Reshaping an antibody interface against a DUF937 protein

The target was a DUF937 domain-containing protein from Litoribacter ruber, possibly a single domain of the full protein. Its site was a largely helical surface with connecting loops, and the binder was an antibody Fv.

Target sequence: MIYKLIQQVSPELLGKFTSQFGLNADQAGKAVETTKESLQGSVVSEFTKGNVDGLLSVLNKGSGAAGNTVFANMANNLTGDYVKKLGLPDGIAEQMTGFALPFILNKFTGQTGGKVDKADLTKLLGGAAMGSVKDKVGGFLKGFGK

Starting Fv: VH: QVQLQQPGTDLVKPGASVKLSCKASGYTFTNNFMHWVKQRPGQGLEWIGNINPYTDAANQNEKFKNKATLTVDKSSSTAYMHLSSLTSEDSAVYYCAIYRRKNAYWGQGTTLTVSS VL: DIVMTQSQKFMSTSVGDRVSVTCKASQNIFSRVAWYQQKPGQSPKALIYSNSNRASGVPDRFTGSGSGTDFTLTISDVQSEDLTEYFCEQVLNLPFTFGGGTKLEIK

Structure prediction before any mutation:
Amino acid sequence: MIYKLIQQVSPELLGKFTSQFGLNADQAGKAVETTKESLQGSVVSEFTKGNVDGLLSVLNKGSGAAGNTVFANMANNLTGDYVKKLGLPDGIAEQMTGFALPFILNKFTGQTGGKVDKADLTKLLGGAAMGSVKDKVGGFLKGFGK
Amino acid sequence: QVQLQQPGTDLVKPGASVKLSCKASGYTFTNNFMHWVKQRPGQGLEWIGNINPYTDAANQNEKFKNKATLTVDKSSSTAYMHLSSLTSEDSAVYYCAIYRRKNAYWGQGTTLTVSS
Amino acid sequence: DIVMTQSQKFMSTSVGDRVSVTCKASQNIFSRVAWYQQKPGQSPKALIYSNSNRASGVPDRFTGSGSGTDFTLTISDVQSEDLTEYFCEQVLNLPFTFGGGTKLEIK
């Protein structure tokens, strides 16, 4: 679900990365892919760590959860991934994260009405696995191991 | 410590051009957008534009597209704003600013006076 | 352009009071709002980023709140040095835009 949402808003993200943040088309494309991978990985990681309440708060409040530890972890991971995978300077990566994370989370809350519970979260994570390779479904549902 | 150093004042005649400077220190210059802001007395703050010194890409408020040109000199860690065809409407304080690590850092501002 | 409106230009208060400065955006800005303090003759100083996070070194008496289009800067236990001007800024879409400002004055 979150991967599919990011794919749906990819043209809008791509446009922002080029127009507002000064990336060329190749860098912006890689930034969109990095965003997908980083946010999906962070959701899996926080769920696996047992931070379910914090994760639900982020998914239901979007940018309103900006003081939340899970939100901070997702932001730090995304910034780090922009630096590592794209070679971007830390201050540029921080500003890109400051746009991208609240933008995506608020699009997600707009689609869900901010009413995701634990059962919905399990389906969300299971749905992401079904959108890829069958042999990952068991690992994904058991804590996102391969 | 992050510092943005700007000249305190500049006095110019109508019709002239001026190049305002902002020298950065205390961080790696190419790591952050440099923003420029205009403040006229009693008129609040107006964002003029920014420049990404890593890519050299600049963004400008449409109001300033034919007035202001933003550039950087990476070798001196200095951002520049060129203002052309000056009128009394351009008399203001001009700030440079960056957003870095959960804070904002502003220069002290250059007071530009356009007068005959 | 996103318009940021601070409907009160002036507010009277006293030291020790609790005061709230409001800011309304012309559209949802996803909590991408910052608050600044500006004393006469000085450059702006950041107080709040991302709606509710205090900038480094800002006293606890400053808090930001709100969502969507409606945002508030609250100053609890007002000090004499707080009797100055406050601006909001949206940092979602270019051009970034500021509110018109609210000046806190001694009652």

Binder residues are prefixed H: for the heavy chain and L: for the light chain, and are numbered sequentially along each chain, not by an antibody scheme. Residues without a prefix belong to the target. All structures were computed, and every change in binding described here is a prediction, not a measurement.

At the start, the heavy chain lay against Q20 to G22 and G87 to Q95, while the light chain reached K16, Q20, S63 and residues from G98 to N106. Each trial was made on, and compared with, the parent sequence, meaning the best design up to that point.

Trial 1 combined H:Y54T, L:S31R and L:L92T. In CDR-H2, H:Y54 had rested on L88 and P89 and hydrogen-bonded to the G87 backbone. L:S31 had bonded to S63, while L:L92, in CDR-L3, had packed against F99 and made a backbone bond to Q20. The modelled interface deteriorated sharply, and no reliable pose emerged. Shrinking the tyrosine and leucine may have removed too much nonpolar surface, though the arginine could also have contributed.

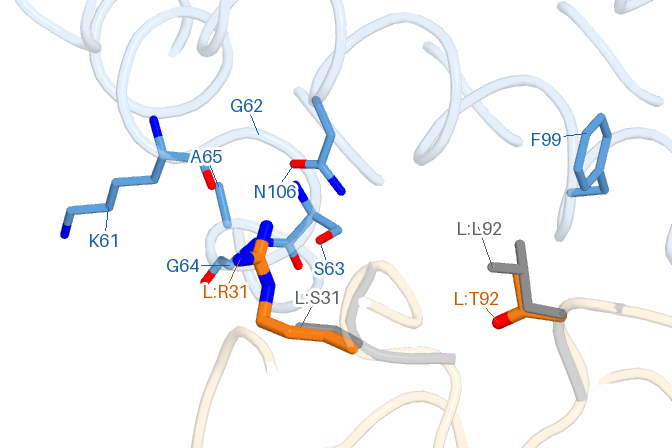
L:S31R and L:L92T overlaid on the parent pose near S63, G64 and F99, with old side chains grey, new ones orange and target residues blue. Only one of the repeated predictions is pictured each time, with dashes for its possible hydrogen bonds; the discussion ignores those that don't recur across predictions.

Trial 2 made H:F33Y, H:N52K and L:L92V. H:F33, in CDR-H1, had sat against F21, I92 and Q95, H:N52 had bonded to the F21 backbone, and L:L92 had contacted F99 and Q20. Again the modelled interface deteriorated severely, leaving the placement uncertain. A new hydroxyl and a positive charge beside F21 may have been hard to accommodate, but their effects could not be separated.

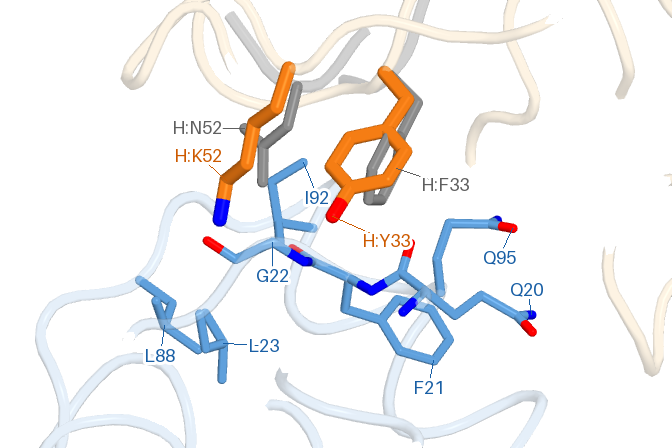
H:F33Y and H:N52K overlaid on the parent pose near F21, G22, I92 and Q95.

Trial 3 introduced H:Y54S, H:N59W and L:L94S. H:Y54 had covered L88 and P89, H:N59 had bonded to the Q20 backbone, and L:L94 had leaned on Q20. A large deterioration of the modelled interface followed, with no dependable pose. The serines probably offered too little packing, and tryptophan may have crowded Q20.

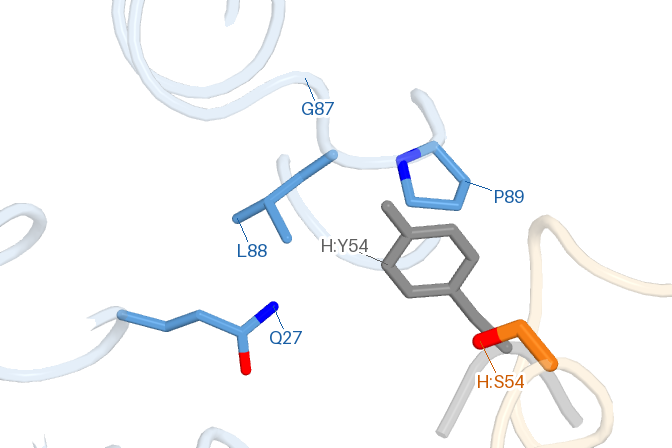
H:Y54S overlaid on the parent pose beside G87, L88 and P89.

Trial 4 tested H:T30I, H:N32R and L:L92F. H:T30 had only grazed P89 and I92, as H:N32 had G91 and I92, whereas L:L92 had engaged F99 and Q20. The modelled interface deteriorated. H:I30 stayed peripheral, H:R32 formed a salt bridge with E94, and L:F92 settled on P102. However, the pose shifted, and H:N31 lost its packing on P89 and its backbone bond to G91. The new charge pairing apparently did not repay the disturbance.

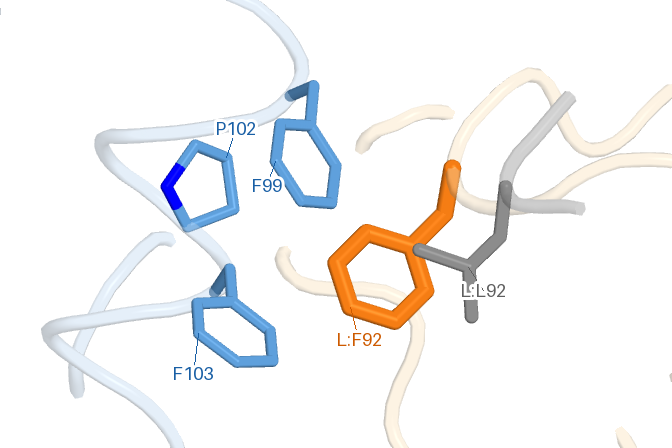
L:L92F beside F99, P102 and F103.

Trial 5 brought together H:F33E, L:F30R and L:N93S. H:F33 had nestled against F21 and I92. L:F30, in CDR-L1, had packed on F103 and N106 with a backbone bond to S63, and L:N93 had bonded to K16. The modelled interface deteriorated so far that no pose could be trusted. One plausible cause was the cost of burying a carboxylate against nonpolar side chains.

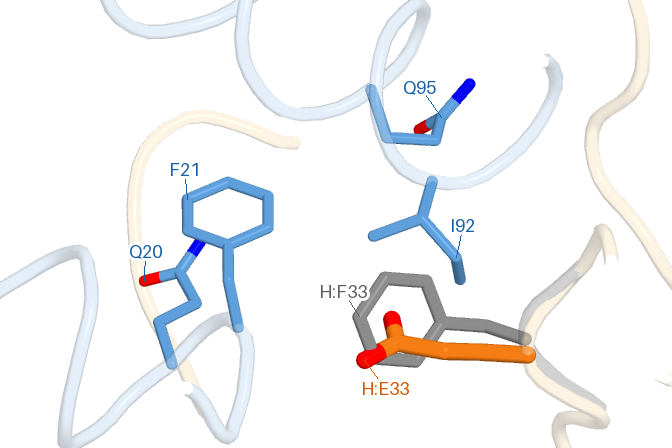
H:F33E overlaid on the parent pose among F21, I92 and Q95.

Trial 6 comprised H:N31Y, H:Y54W, L:F30T and L:R32L. H:N31 had touched P89 and bonded to D90 and the backbones of G91 and I92. H:Y54 had contacted G87 to P89, L:F30 had reached S63, F103 and N106, and L:R32 had lain against G98, bonding to its backbone. The modelled interface was essentially unchanged, and the parent sequence stayed. H:Y31 kept the backbone bonds but not the D90 bond, and H:W54 still covered L88 and P89. L:T30 retained only N106, while L:L32 found F99 and P102. New nonpolar packing may have balanced the lost contacts.

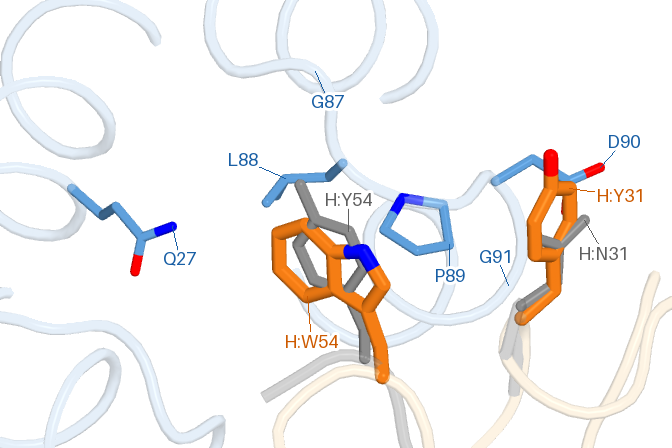
H:N31Y and H:Y54W along the target stretch from G87 to G91.

In trial 7 the substitutions were H:N32Y, L:S31I and L:N51T. H:N32 had brushed G91 and I92, L:S31 had bonded to S63, and L:N51 had made no persistent contact. The modelled interface deteriorated. H:Y32 packed on G91, L:I31 could not replace the serine's bond, and L:T51 remained unengaged. H:R100 and H:R101, in CDR-H3, lost their salt bridges with D90, and H:N31 its bond to G91, suggesting that the added bulk had displaced neighbouring residues.

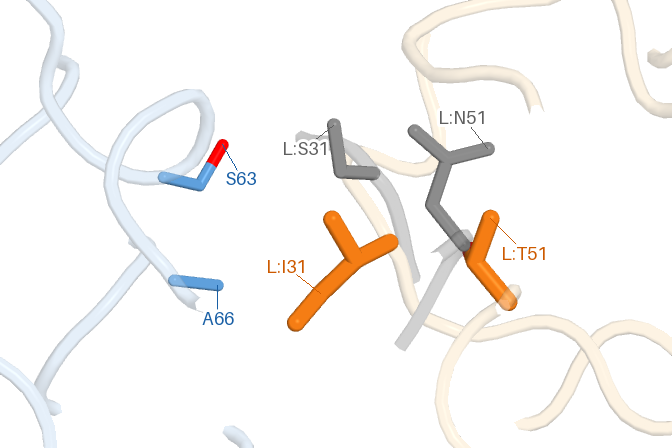
L:S31I and L:N51T near S63 and A66.

Trial 8 made the single substitution H:F33K, replacing the ring that lay against F21, I92 and Q95. This alone made the modelled interface deteriorate drastically, with no credible pose. Lysine lacks a flat face and its charge needs water or a partner, so the patch probably required a nonpolar side chain.

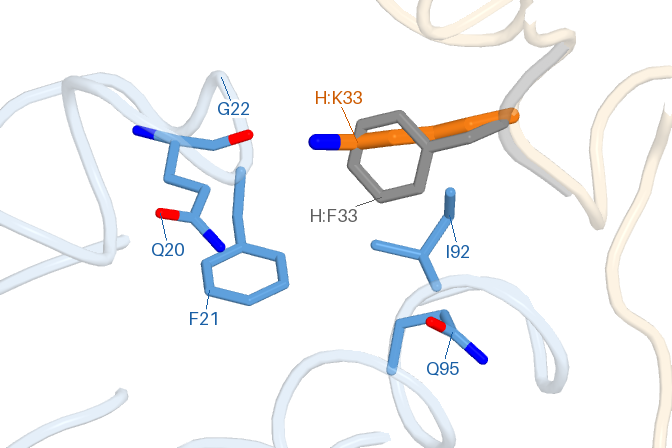
H:F33K overlaid on the parent pose among F21, I92 and Q95.

Trial 9 tested L:L92I, where leucine had packed on F99 and made a backbone bond to Q20. The modelled interface improved, and the variant became the parent sequence. Isoleucine made the same contacts, so these did not explain the gain. Its different branching may have fitted this pose better.

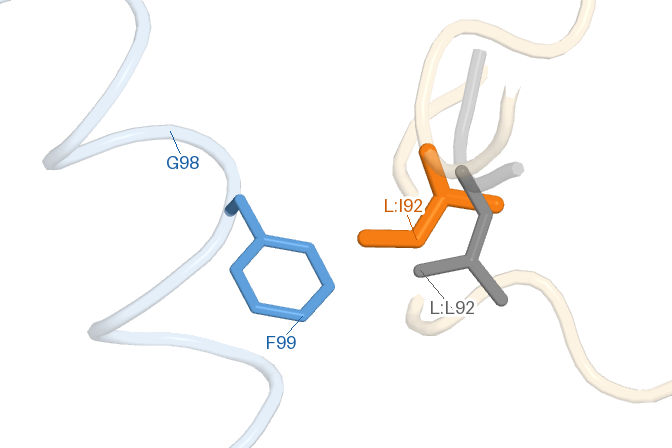
L:L92I beside G98 and F99.

Trial 10 combined H:N31K, H:N52Y and L:N93Y. The asparagines had bonded, respectively, to the D90 to I92 stretch, the F21 backbone and K16. The modelled interface deteriorated greatly, and the Fv could not be placed reliably. Larger side chains may not have fitted where compact amides had sat, even with D90 available to pair with lysine.

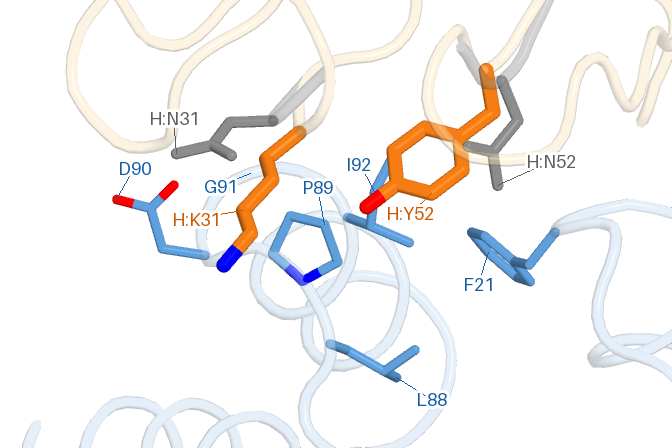
H:N31K and H:N52Y overlaid on the parent pose near F21, D90 and I92.

Trial 11 made H:T55N alone. Threonine had rested on G22 and bonded to its backbone. The modelled interface deteriorated. Asparagine kept the bond but not the packing, while the H:N52 bond to F21, the H:Y54 bond to G87 and the H:F33 contact with Q95 disappeared. In this parent sequence, the substitution seemed to unsettle CDR-H2.

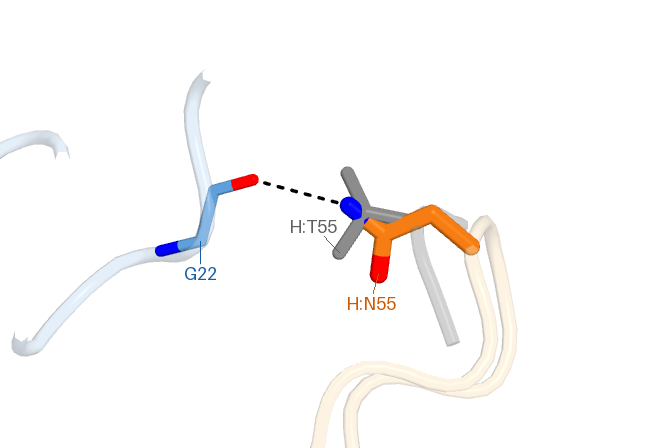
H:T55N beside G22.

Trial 12 introduced H:Y54F, L:S50I and L:L94M. H:Y54 had spanned G87 to P89, L:S50 had skimmed A66, and L:L94 had packed on Q20. There was a large deterioration in the modelled interface. H:F54 held only P89, L:I50 made no lasting contact, L:M94 kept Q20, and L:F30 lost its bond to S63. Since tryptophan had also lacked the G87 bond in trial 6, the lost L88 packing or the light-chain changes were likelier causes than that bond alone.

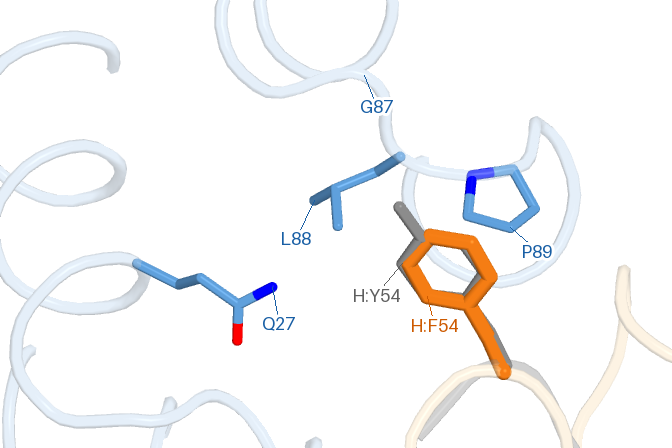
H:Y54F beside G87, L88 and P89.

Trial 13 comprised H:N31D, H:R100K, L:S52G and L:F96V. H:N31 had hydrogen-bonded to D90 and H:R100 had formed a salt bridge with it, while L:S52 and L:F96 had made only glancing contact with G67 and Q20. The modelled interface deteriorated steeply, with no convincing pose. Placing aspartate beside D90 probably caused repulsion, although no substitution was isolated.

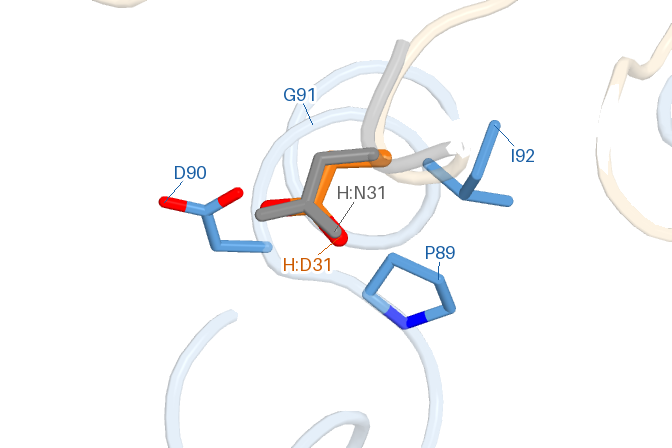
H:N31D overlaid on the parent pose beside P89, D90, G91 and I92.

Trial 14 tested H:Y99F, L:S50I, L:S52R and L:I92T. The first three positions had lightly touched Q95, A66 and G67, respectively, and L:I92 had engaged F99 and Q20. The modelled interface deteriorated substantially. H:F99 and L:I50 stayed marginal, and L:R52 bonded to the G64 backbone. L:T92 made a backbone bond to K16 but no longer packed on F99, suggesting that threonine was too polar there. L:S50I, shared with trial 12, was also suspect.

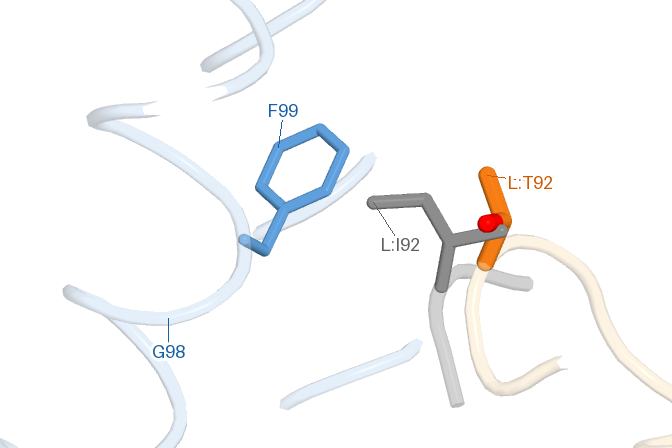
L:I92T beside G98 and F99.

Trial 15 combined H:Y54W, H:T55N, L:R32V and L:I92V. H:Y54 had contacted G87 to P89, H:T55 had engaged G22, L:R32 had lain on G98 and P102, and L:I92 had met F99 and Q20. The modelled interface improved, and all four substitutions entered the parent sequence. H:W54 covered L88 and P89, H:N55 bonded to G22, L:V32 packed on P102, and L:V92 kept F99 while its backbone bond moved to K16. H:K102 also gained a backbone bond to E94. Nonpolar packing may have driven the gain. H:T55N had been unfavourable alone, so here it was either outweighed or helped by its new neighbour.

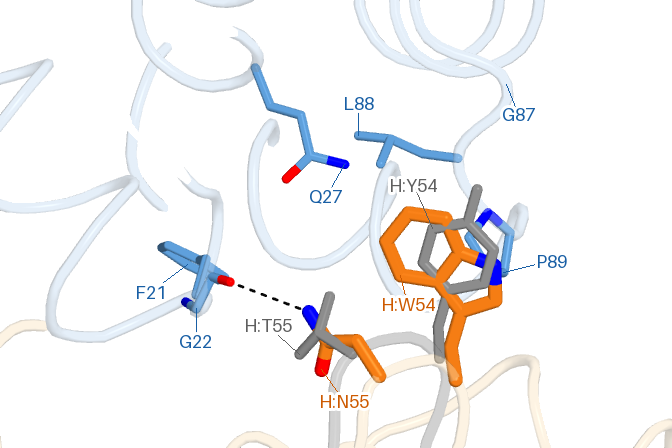
H:Y54W and H:T55N near F21, G22, L88 and P89.

Trial 16 made L:I29D, L:F30R and L:V92L. L:I29 had lacked a stable contact, L:F30 had packed on P102, F103 and N106 and bonded to S63, and L:V92 had touched F99 and K16. The modelled interface improved, and this variant became the parent sequence. In a shifted pose, L:D29 made a backbone bond to N106, L:R30 only grazed S63, and L:L92 spanned F99 and P102. H:F33 regained Q95, and H:N52 and H:N55 bonded to the F21 backbone. Giving up the phenylalanine may have let the whole Fv seat better.

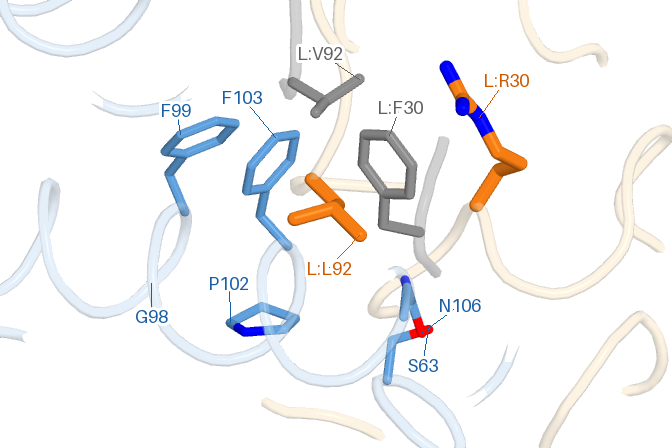
L:F30R and L:V92L near S63, F99, P102 and N106.

Trial 17 introduced H:N32I, H:N52F and H:R101V. H:N32 had brushed G91 and I92, H:N52 had bonded to F21 and packed on I92, and H:R101 had paired with D90 and made a backbone bond to E94. The modelled interface deteriorated heavily. H:I32 packed on Q95 and H:F52 on F21 and I92, but H:V101 scarcely reached E94. The pose moved, and H:N31 lost its contacts with P89, D90 and G91. Extra nonpolar contact apparently could not replace this polar network.

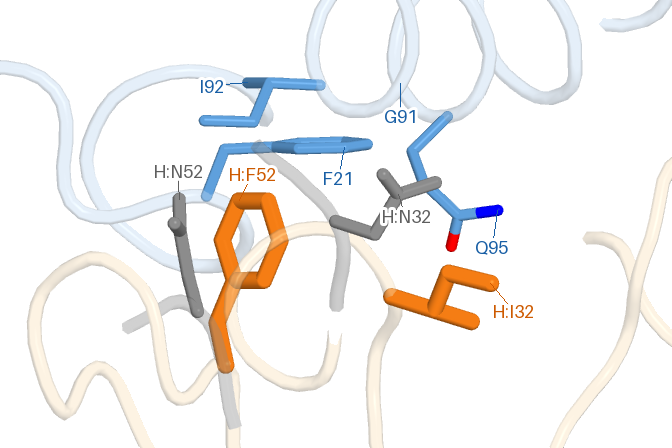
H:N52F and H:N32I near F21, I92 and Q95.

The best design was therefore that of trial 16, with a confidently modelled interface greatly improved over the start. It carried H:Y54W, H:T55N, L:I29D, L:F30R and L:R32V, while light-chain position 92 had returned to leucine.

Final Fv: VH: QVQLQQPGTDLVKPGASVKLSCKASGYTFTNNFMHWVKQRPGQGLEWIGNINPWNDAANQNEKFKNKATLTVDKSSSTAYMHLSSLTSEDSAVYYCAIYRRKNAYWGQGTTLTVSS VL: DIVMTQSQKFMSTSVGDRVSVTCKASQNDRSVVAWYQQKPGQSPKALIYSNSNRASGVPDRFTGSGSGTDFTLTISDVQSEDLTEYFCEQVLNLPFTFGGGTKLEIK

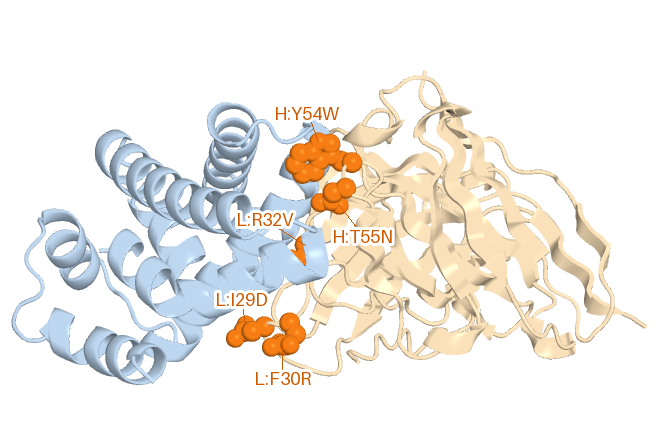
The final complex, with the target pale blue, the binder pale orange and side chains that differ from the start shown as orange spheres.

Overall, the predictions favoured nonpolar packing framed by compact polar groups. The clearest preference was for H:F33 against F21, I92 and Q95, where lysine alone was enough to lose the pose. The other preferences rested mostly on combined substitutions. L88 and P89 suited tryptophan or tyrosine at heavy-chain position 54, while F99 and P102 suited aliphatic side chains at light-chain positions 92 and 32, with the best choice at 92 apparently depending on its neighbours. D90 was best met by H:R100, H:R101 and H:N31, whose backbone also bonded to G91 and I92. The backbone from Q20 to G22 suited the small amides of H:N52 and H:N59, joined by H:N55 only alongside other substitutions.

The predictions argued against charge at heavy-chain position 33, an acid beside D90, bulkier residues at heavy-chain positions 32 and 52, small polar residues at heavy-chain position 54, and threonine against F99. They did not favour a new contact that came at the cost of the network around D90 and G91.